The target is the acyl carrier protein of Phytoplasma, a small helical protein of the family that carries growing chains during fatty acid synthesis. The binder is a nanobody, numbered sequentially along its chain rather than by an antibody scheme.

Target sequence: MIFNKIRDIIIMHKSSIRKEKITLETRLKEDLGLDSFDAVELVIQLENTFKIKINDEAMQQFKTIRDIVDYIQ

Starting nanobody: QVQLVETGGGLVQPGGSLRLSCTASGFIKNVLFLTWYRQAPGKQRELVAVIDNLDGEINYTDSVRGRFTISRDNTKNMVYLQMNSLKPEDTAVYYCNVLGNSSWGQGTQVTVSS

The site runs along a helical stretch of the target from Ser36 to Glu47, with loop residue Asp35 just before it, and takes in the loop from Lys53 to Asn55 and the helical Asp56, Met59 and Gln60. Its hydrophobic side chains, including Phe37, Val40, Val43, Ile44 and Met59, lie among several acidic ones. All structures and outcomes here are computed, and none has been checked by experiment.

Each variant is compared with the baseline, the best design up to that point, which at first is the starting nanobody. Substitutions are always in the binder.

For this binder, V50F+E57A+L99M is predicted to hinder binding. In the baseline, CDR2 Val50 rests on the target's Ser36, Phe37 and Val40, CDR2 Glu57 lies near the like charge of target Asp35, and CDR3 Leu99 covers target Val43 and Met59. The variant has no reliable pose, so its contacts cannot be read. Alanine should relieve the repulsion, but phenylalanine may crowd a surface that valine already fits.

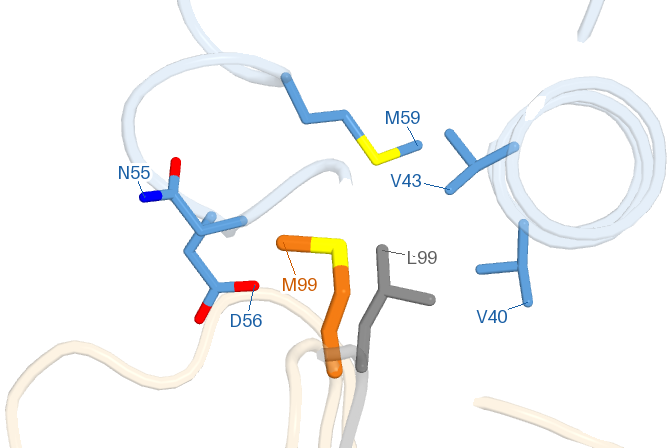
L99M, laid onto the baseline pose near target Val40, Val43 and Met59, with the old side chain gray, the new one orange and target residues blue. The close-ups each come from a single predicted structure, whose polar contacts are dashed; a bond that most other predictions lack is treated as absent in the text.

If we introduce L32E+D52L+G100R, we can expect looser binding. CDR1 Leu32 normally lies against target Asp56 and Gln60, with a backbone hydrogen bond to Asp56. The binder's Asp52 only grazes target Ser36, as its Gly100 does target Ile54. No dependable complex emerges. A glutamate beside Asp56 could be repelled, though the two other substitutions may matter as much.

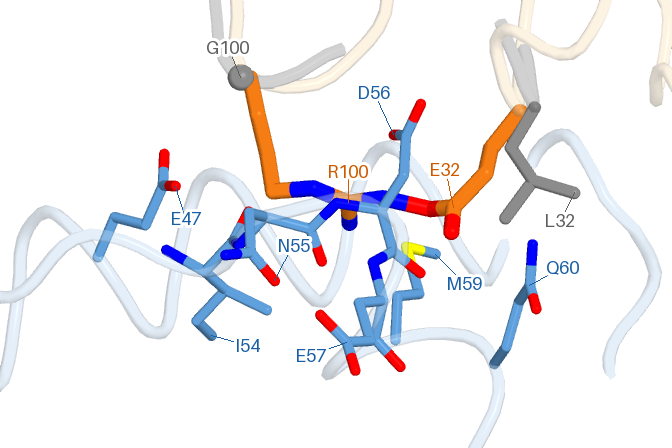
L32E and G100R, laid onto the baseline pose near target Glu47, Ile54, Asp56 and Gln60.

Modelling suggests that V50I+D52E+G100D hinders recognition of the target, and the binding mode becomes uncertain. Isoleucine adds bulk where Val50 meets target Ser36, Phe37 and Val40. The other substitutions lengthen one acid and introduce another at the edges of an already acidic site. Crowding and repulsion are both plausible and cannot be separated here.

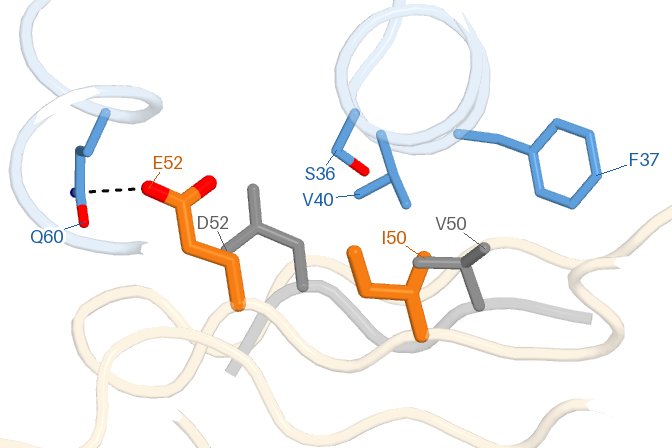
V50I and D52E with target Ser36, Phe37, Val40 and Gln60.

L99N probably makes a worse binder, going by the prediction. This substitution alone is enough to leave the nanobody without a credible pose. Leucine covers target Val43 and Met59, and the inference is that a short polar amide is a poor replacement against these nonpolar groups.

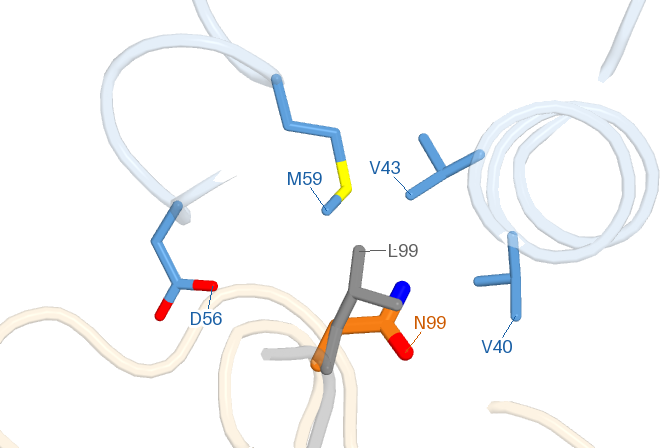
L99N with target Val40, Val43, Asp56 and Met59.

The binder is altered by F33R+N59Y, and its predicted grip loosens. CDR1 Phe33 had been lying on target Ser36, Val40 and Met59, while CDR2 Asn59 touched target Asp35 and Phe37 and hydrogen-bonded to Ser36. The variant cannot be placed with confidence. Arginine brings charge to a mostly hydrophobic patch and tyrosine replaces a compact hydrogen-bonding group, so either could be responsible.

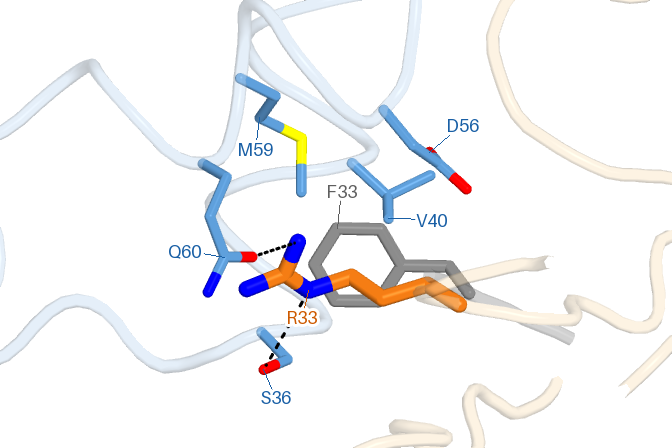
F33R with target Ser36, Val40, Asp56 and Met59.

F33M+L99F is predicted to be affinity-reducing. Both baseline residues touch target Met59, and both replacements are still hydrophobic, yet no trustworthy pose results. This suggests that shape matters here as well as hydrophobicity, without showing which position is the sensitive one.

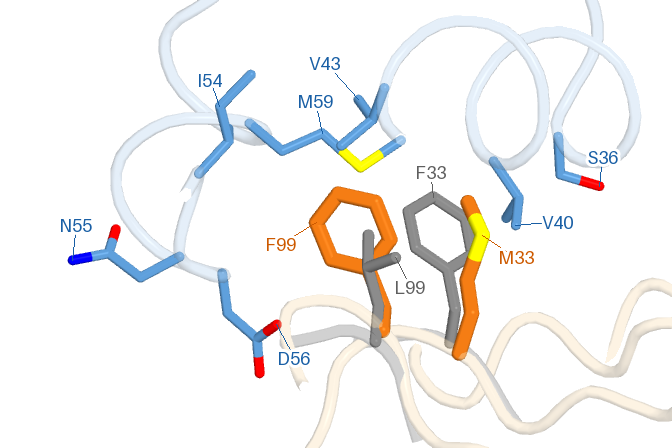
L99F and F33M with target Val40, Val43 and Met59.

For this binder, T35S+L99V is about neutral for predicted binding. In CDR1, Ser35 only brushes target Val40, where threonine was in firm contact. Val99 keeps target Met59 but exchanges Val43 for Asp56. Binder Leu32 also stops packing on Asp56, and framework Tyr37 loses target Ile44. A smaller aliphatic residue seems tolerable at 99, at least in this pairing, but with no gain the baseline stays.

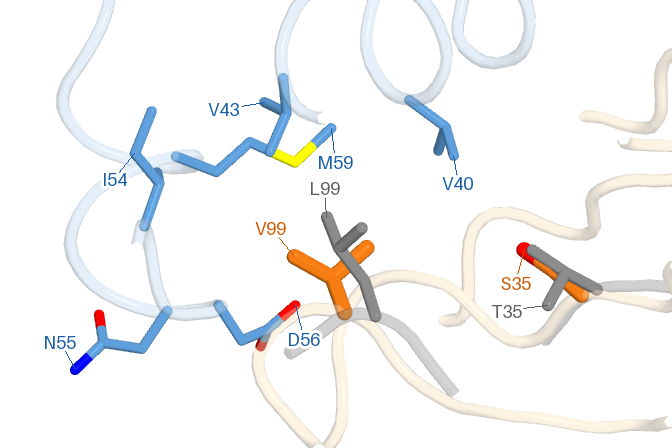
L99V and T35S with target Val40, Val43, Asp56 and Met59.

With D55N+E57F+L99N, the expected result is looser binding, again without a settled pose. The binder's Asp55 has no lasting contact, and replacing its Glu57 removes the charge near target Asp35. L99N is unfavorable on its own, so all this shows is that shedding two CDR2 acids in this way does not rescue it.

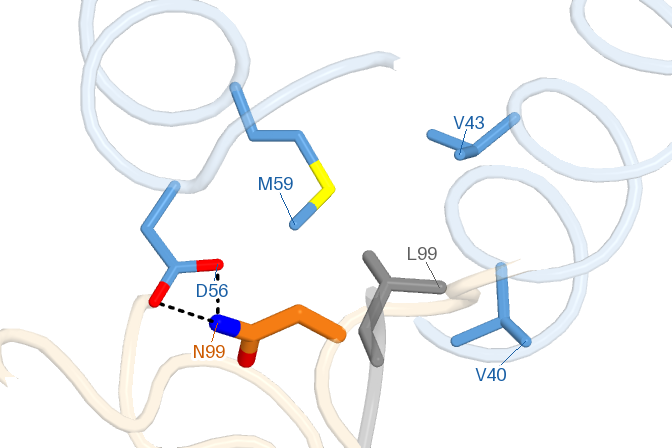
L99N in the triple variant, with target Val40, Val43, Asp56 and Met59.

The model suggests that L32H enhances recognition of the target. Like leucine, histidine lies against target Asp56 and Gln60 and makes the backbone hydrogen bond to Asp56. Meanwhile the hydrogen bond to target Ser36 passes from binder Asn59 to Asp52. The contacts do not clearly explain the gain, though a polar ring may suit these polar neighbors better. L32H joins the baseline.

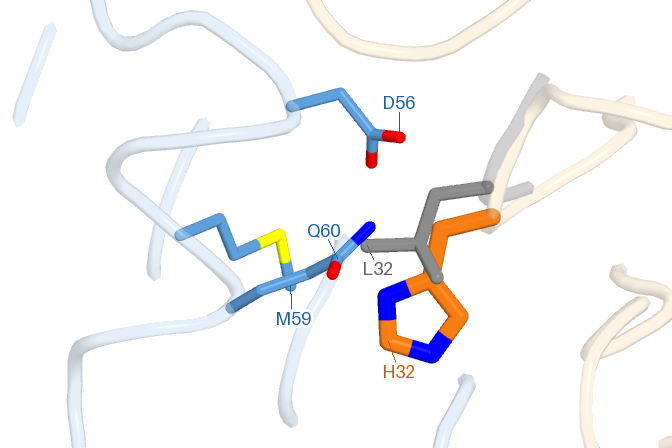
L32H with target Asp56, Met59 and Gln60.

N30Y is probably a neutral change in predicted binding. Neither asparagine nor tyrosine at this CDR1 position holds a steady contact with the target, which fits the lack of effect. The baseline keeps Asn30.

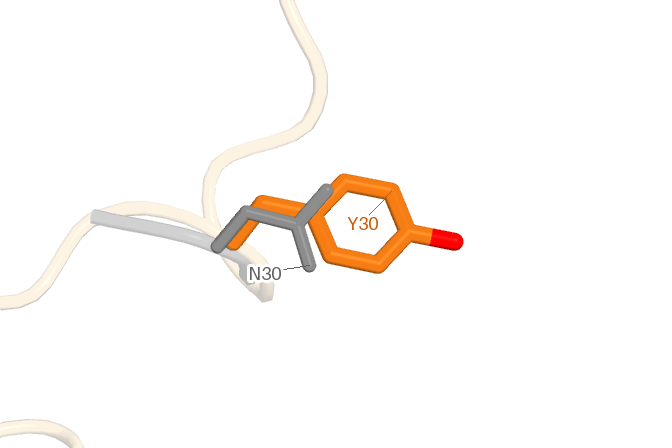
N30Y, with no target residue close enough to be drawn.

Altering the binder by G100V loosens its modelled grip. CDR3 Gly100 just reaches the target loop at Ile54 and Asn55, and with valine there the pose is no longer reliable. A side chain branched at the beta carbon may be too wide for the gap, or may restrict the CDR3 backbone.

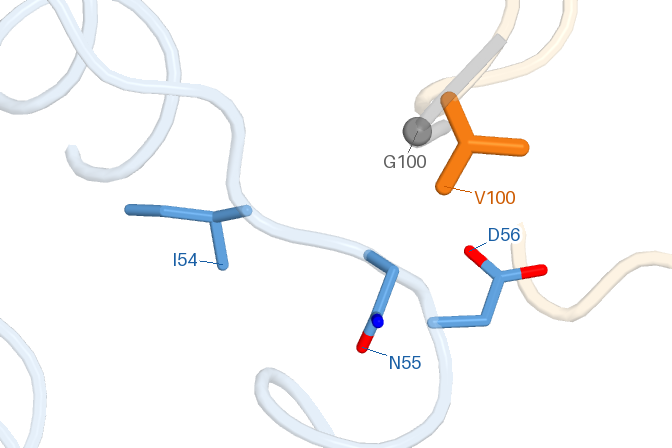
G100V with target Ile54, Asn55 and Asp56.

H32L+F33L+D52L comes out as strongly affinity-reducing in the prediction, with no convincing complex. It gives up the favorable histidine beside target Asp56 and Gln60, the aromatic ring over Val40 and Met59, and the side chain that hydrogen-bonds to Ser36. Since the starting design has a pose with Leu32, that reversal is unlikely to be the whole cause.

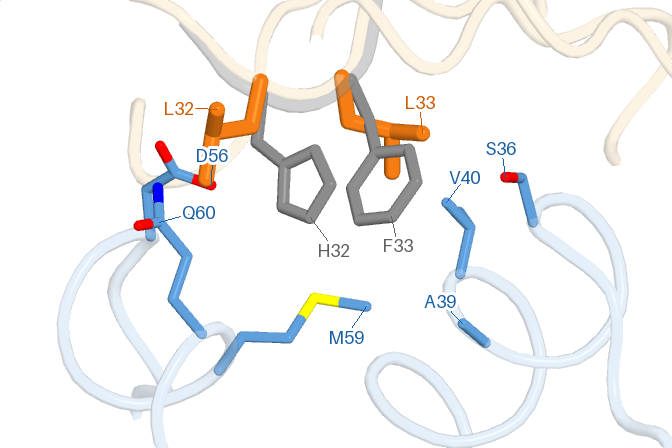
F33L and H32L, laid onto the baseline pose near target Val40, Asp56, Met59 and Gln60.

For this binder, F33I helps predicted binding greatly. Phenylalanine spanned target Ser36, Val40 and Met59, whereas isoleucine lies on Asp56 and Met59 and gains a backbone hydrogen bond to Asp56. Binder Val31 now reaches Asp56 too, and binder Glu57 contacts Ser36 and hydrogen-bonds to its backbone. The bond from Asp52 to Ser36 and the contact of Leu99 with Val43 are lost.

The compact, branched side chain probably lets CDR1 settle closer to Asp56. Methionine and leucine were tried only alongside other substitutions, so whether they could do the same is unknown. F33I is carried forward.

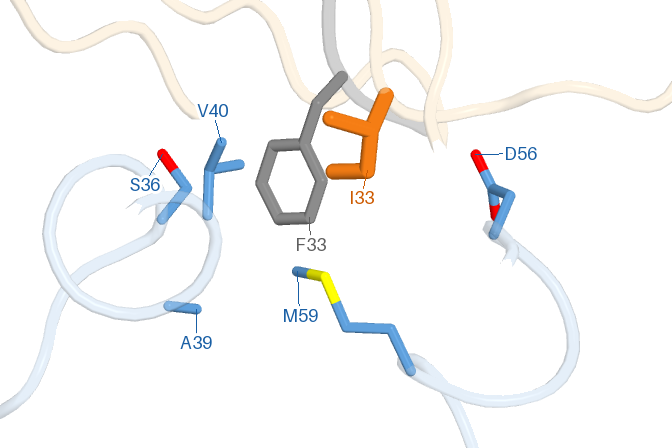
F33I with target Ser36, Val40, Asp56 and Met59.

If we introduce I58A+G100A, the model gives tighter binding. CDR2 position 58 has no steady target contact before or after. Gly100 skimmed target Glu47, Lys53, Ile54 and Asn55, while alanine sits firmly against Lys53 and Asn55. Binder Val31 loses its packing on Asp56, and binder Glu57 loses both its bond to Ser36 and its unfavorable closeness to Asp35. A methyl group may fill a gap too tight for valine, but an indirect effect of I58A cannot be excluded. Both enter the baseline.

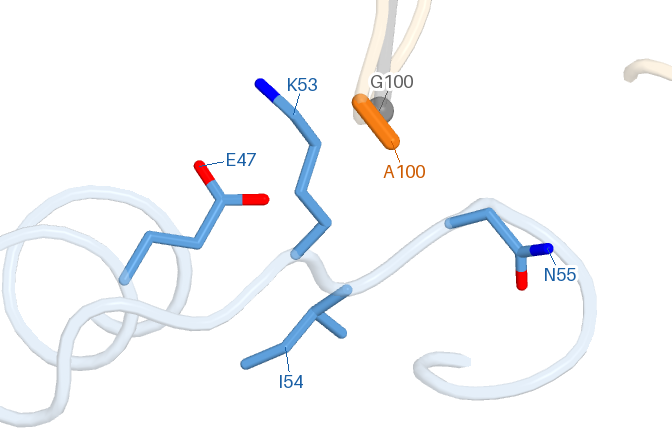
G100A with target Glu47, Lys53, Ile54 and Asn55.

Modelling suggests that V31I+A100T severely hinders recognition of the target. CDR1 position 31 only grazes target Asp56 with either side chain. Thr100 keeps target Asn55 but trades Lys53 for Ile54. The backbone bond from binder Ile33 to Asp56 disappears, as do the contact of Leu99 with Asn55 and a hydrogen bond from binder Ser102 to Lys53. Threonine is beta-branched like valine and may push the binder off this loop, although V31I could contribute.

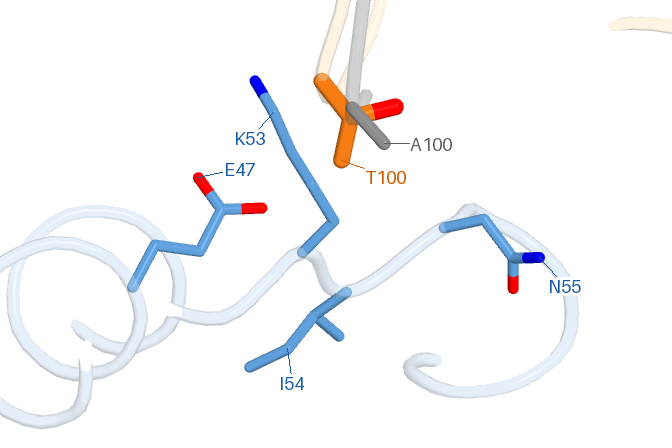
A100T with target Glu47, Lys53, Ile54 and Asn55.

N30Y+T35Q+L54P probably makes a better binder, according to the prediction. Tyr30 grazes target Asp56 as asparagine did, and Gln35 rests on target Val40 as threonine did. CDR2 Pro54 gives up leucine's faint contact with target Gln60, and binder Leu99 loses a contact with Val40. These contacts do not account for the gain. N30Y was neutral on an earlier baseline, which hints at the other two without isolating either. All three are kept.

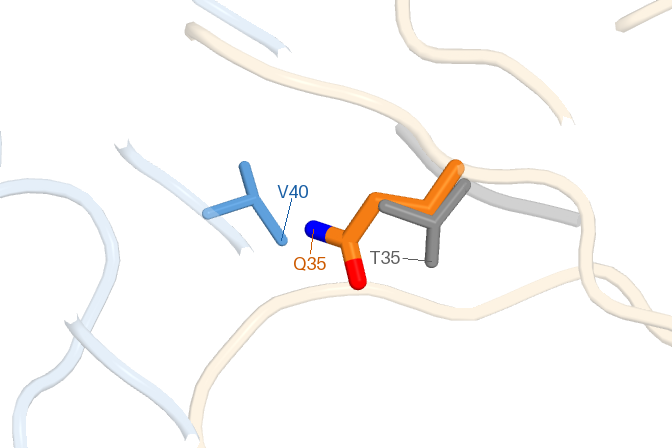
T35Q with target Val40.

The best design overall is therefore N30Y+L32H+F33I+T35Q+L54P+I58A+G100A. It is predicted to bind far better than the start, with a confidently modelled interface.

Final nanobody: QVQLVETGGGLVQPGGSLRLSCTASGFIKYVHILQWYRQAPGKQRELVAVIDNPDGEANYTDSVRGRFTISRDNTKNMVYLQMNSLKPEDTAVYYCNVLANSSWGQGTQVTVSS

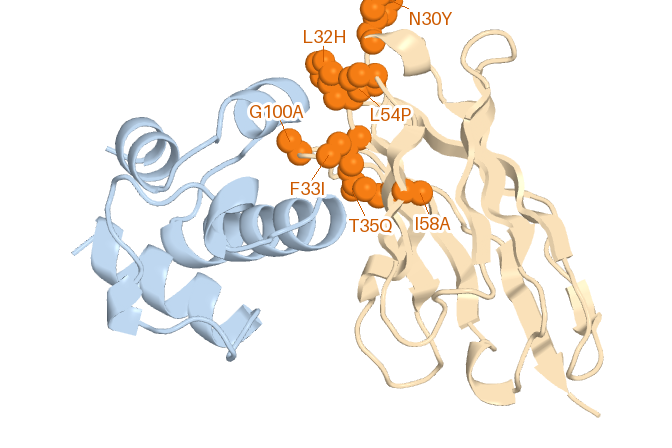
The final complex, with the target pale blue, the binder pale orange and side chains that differ from the start shown as orange spheres.

The predictions favor a binder that covers the target's hydrophobic patch with well-fitted, mostly aliphatic side chains and holds target Asp56 through the CDR1 backbone. His32 and Ile33 both hydrogen-bond to Asp56, with the histidine against target Gln60 and the isoleucine on Val40 and Met59. Leu99 lies over target Asn55, Asp56 and Met59, and Ala100 fits against Lys53 and Asn55. On the longer helical stretch, the binder's Gln35, Leu47, Val50 and Thr61 together cover target Phe37 and Val40, its Tyr37 meets Ile44, and its small polar Asn59 hydrogen-bonds to Ser36.

The clearest things to avoid are asparagine at binder position 99 and valine at 100, each predicted to be unfavorable alone, and probably anything larger than alanine at 100. Extra bulk at 50 or 59, an acid at 32, arginine at 33 and replacements of Asp52 are also disfavored, but less certainly, because each appears only in combination.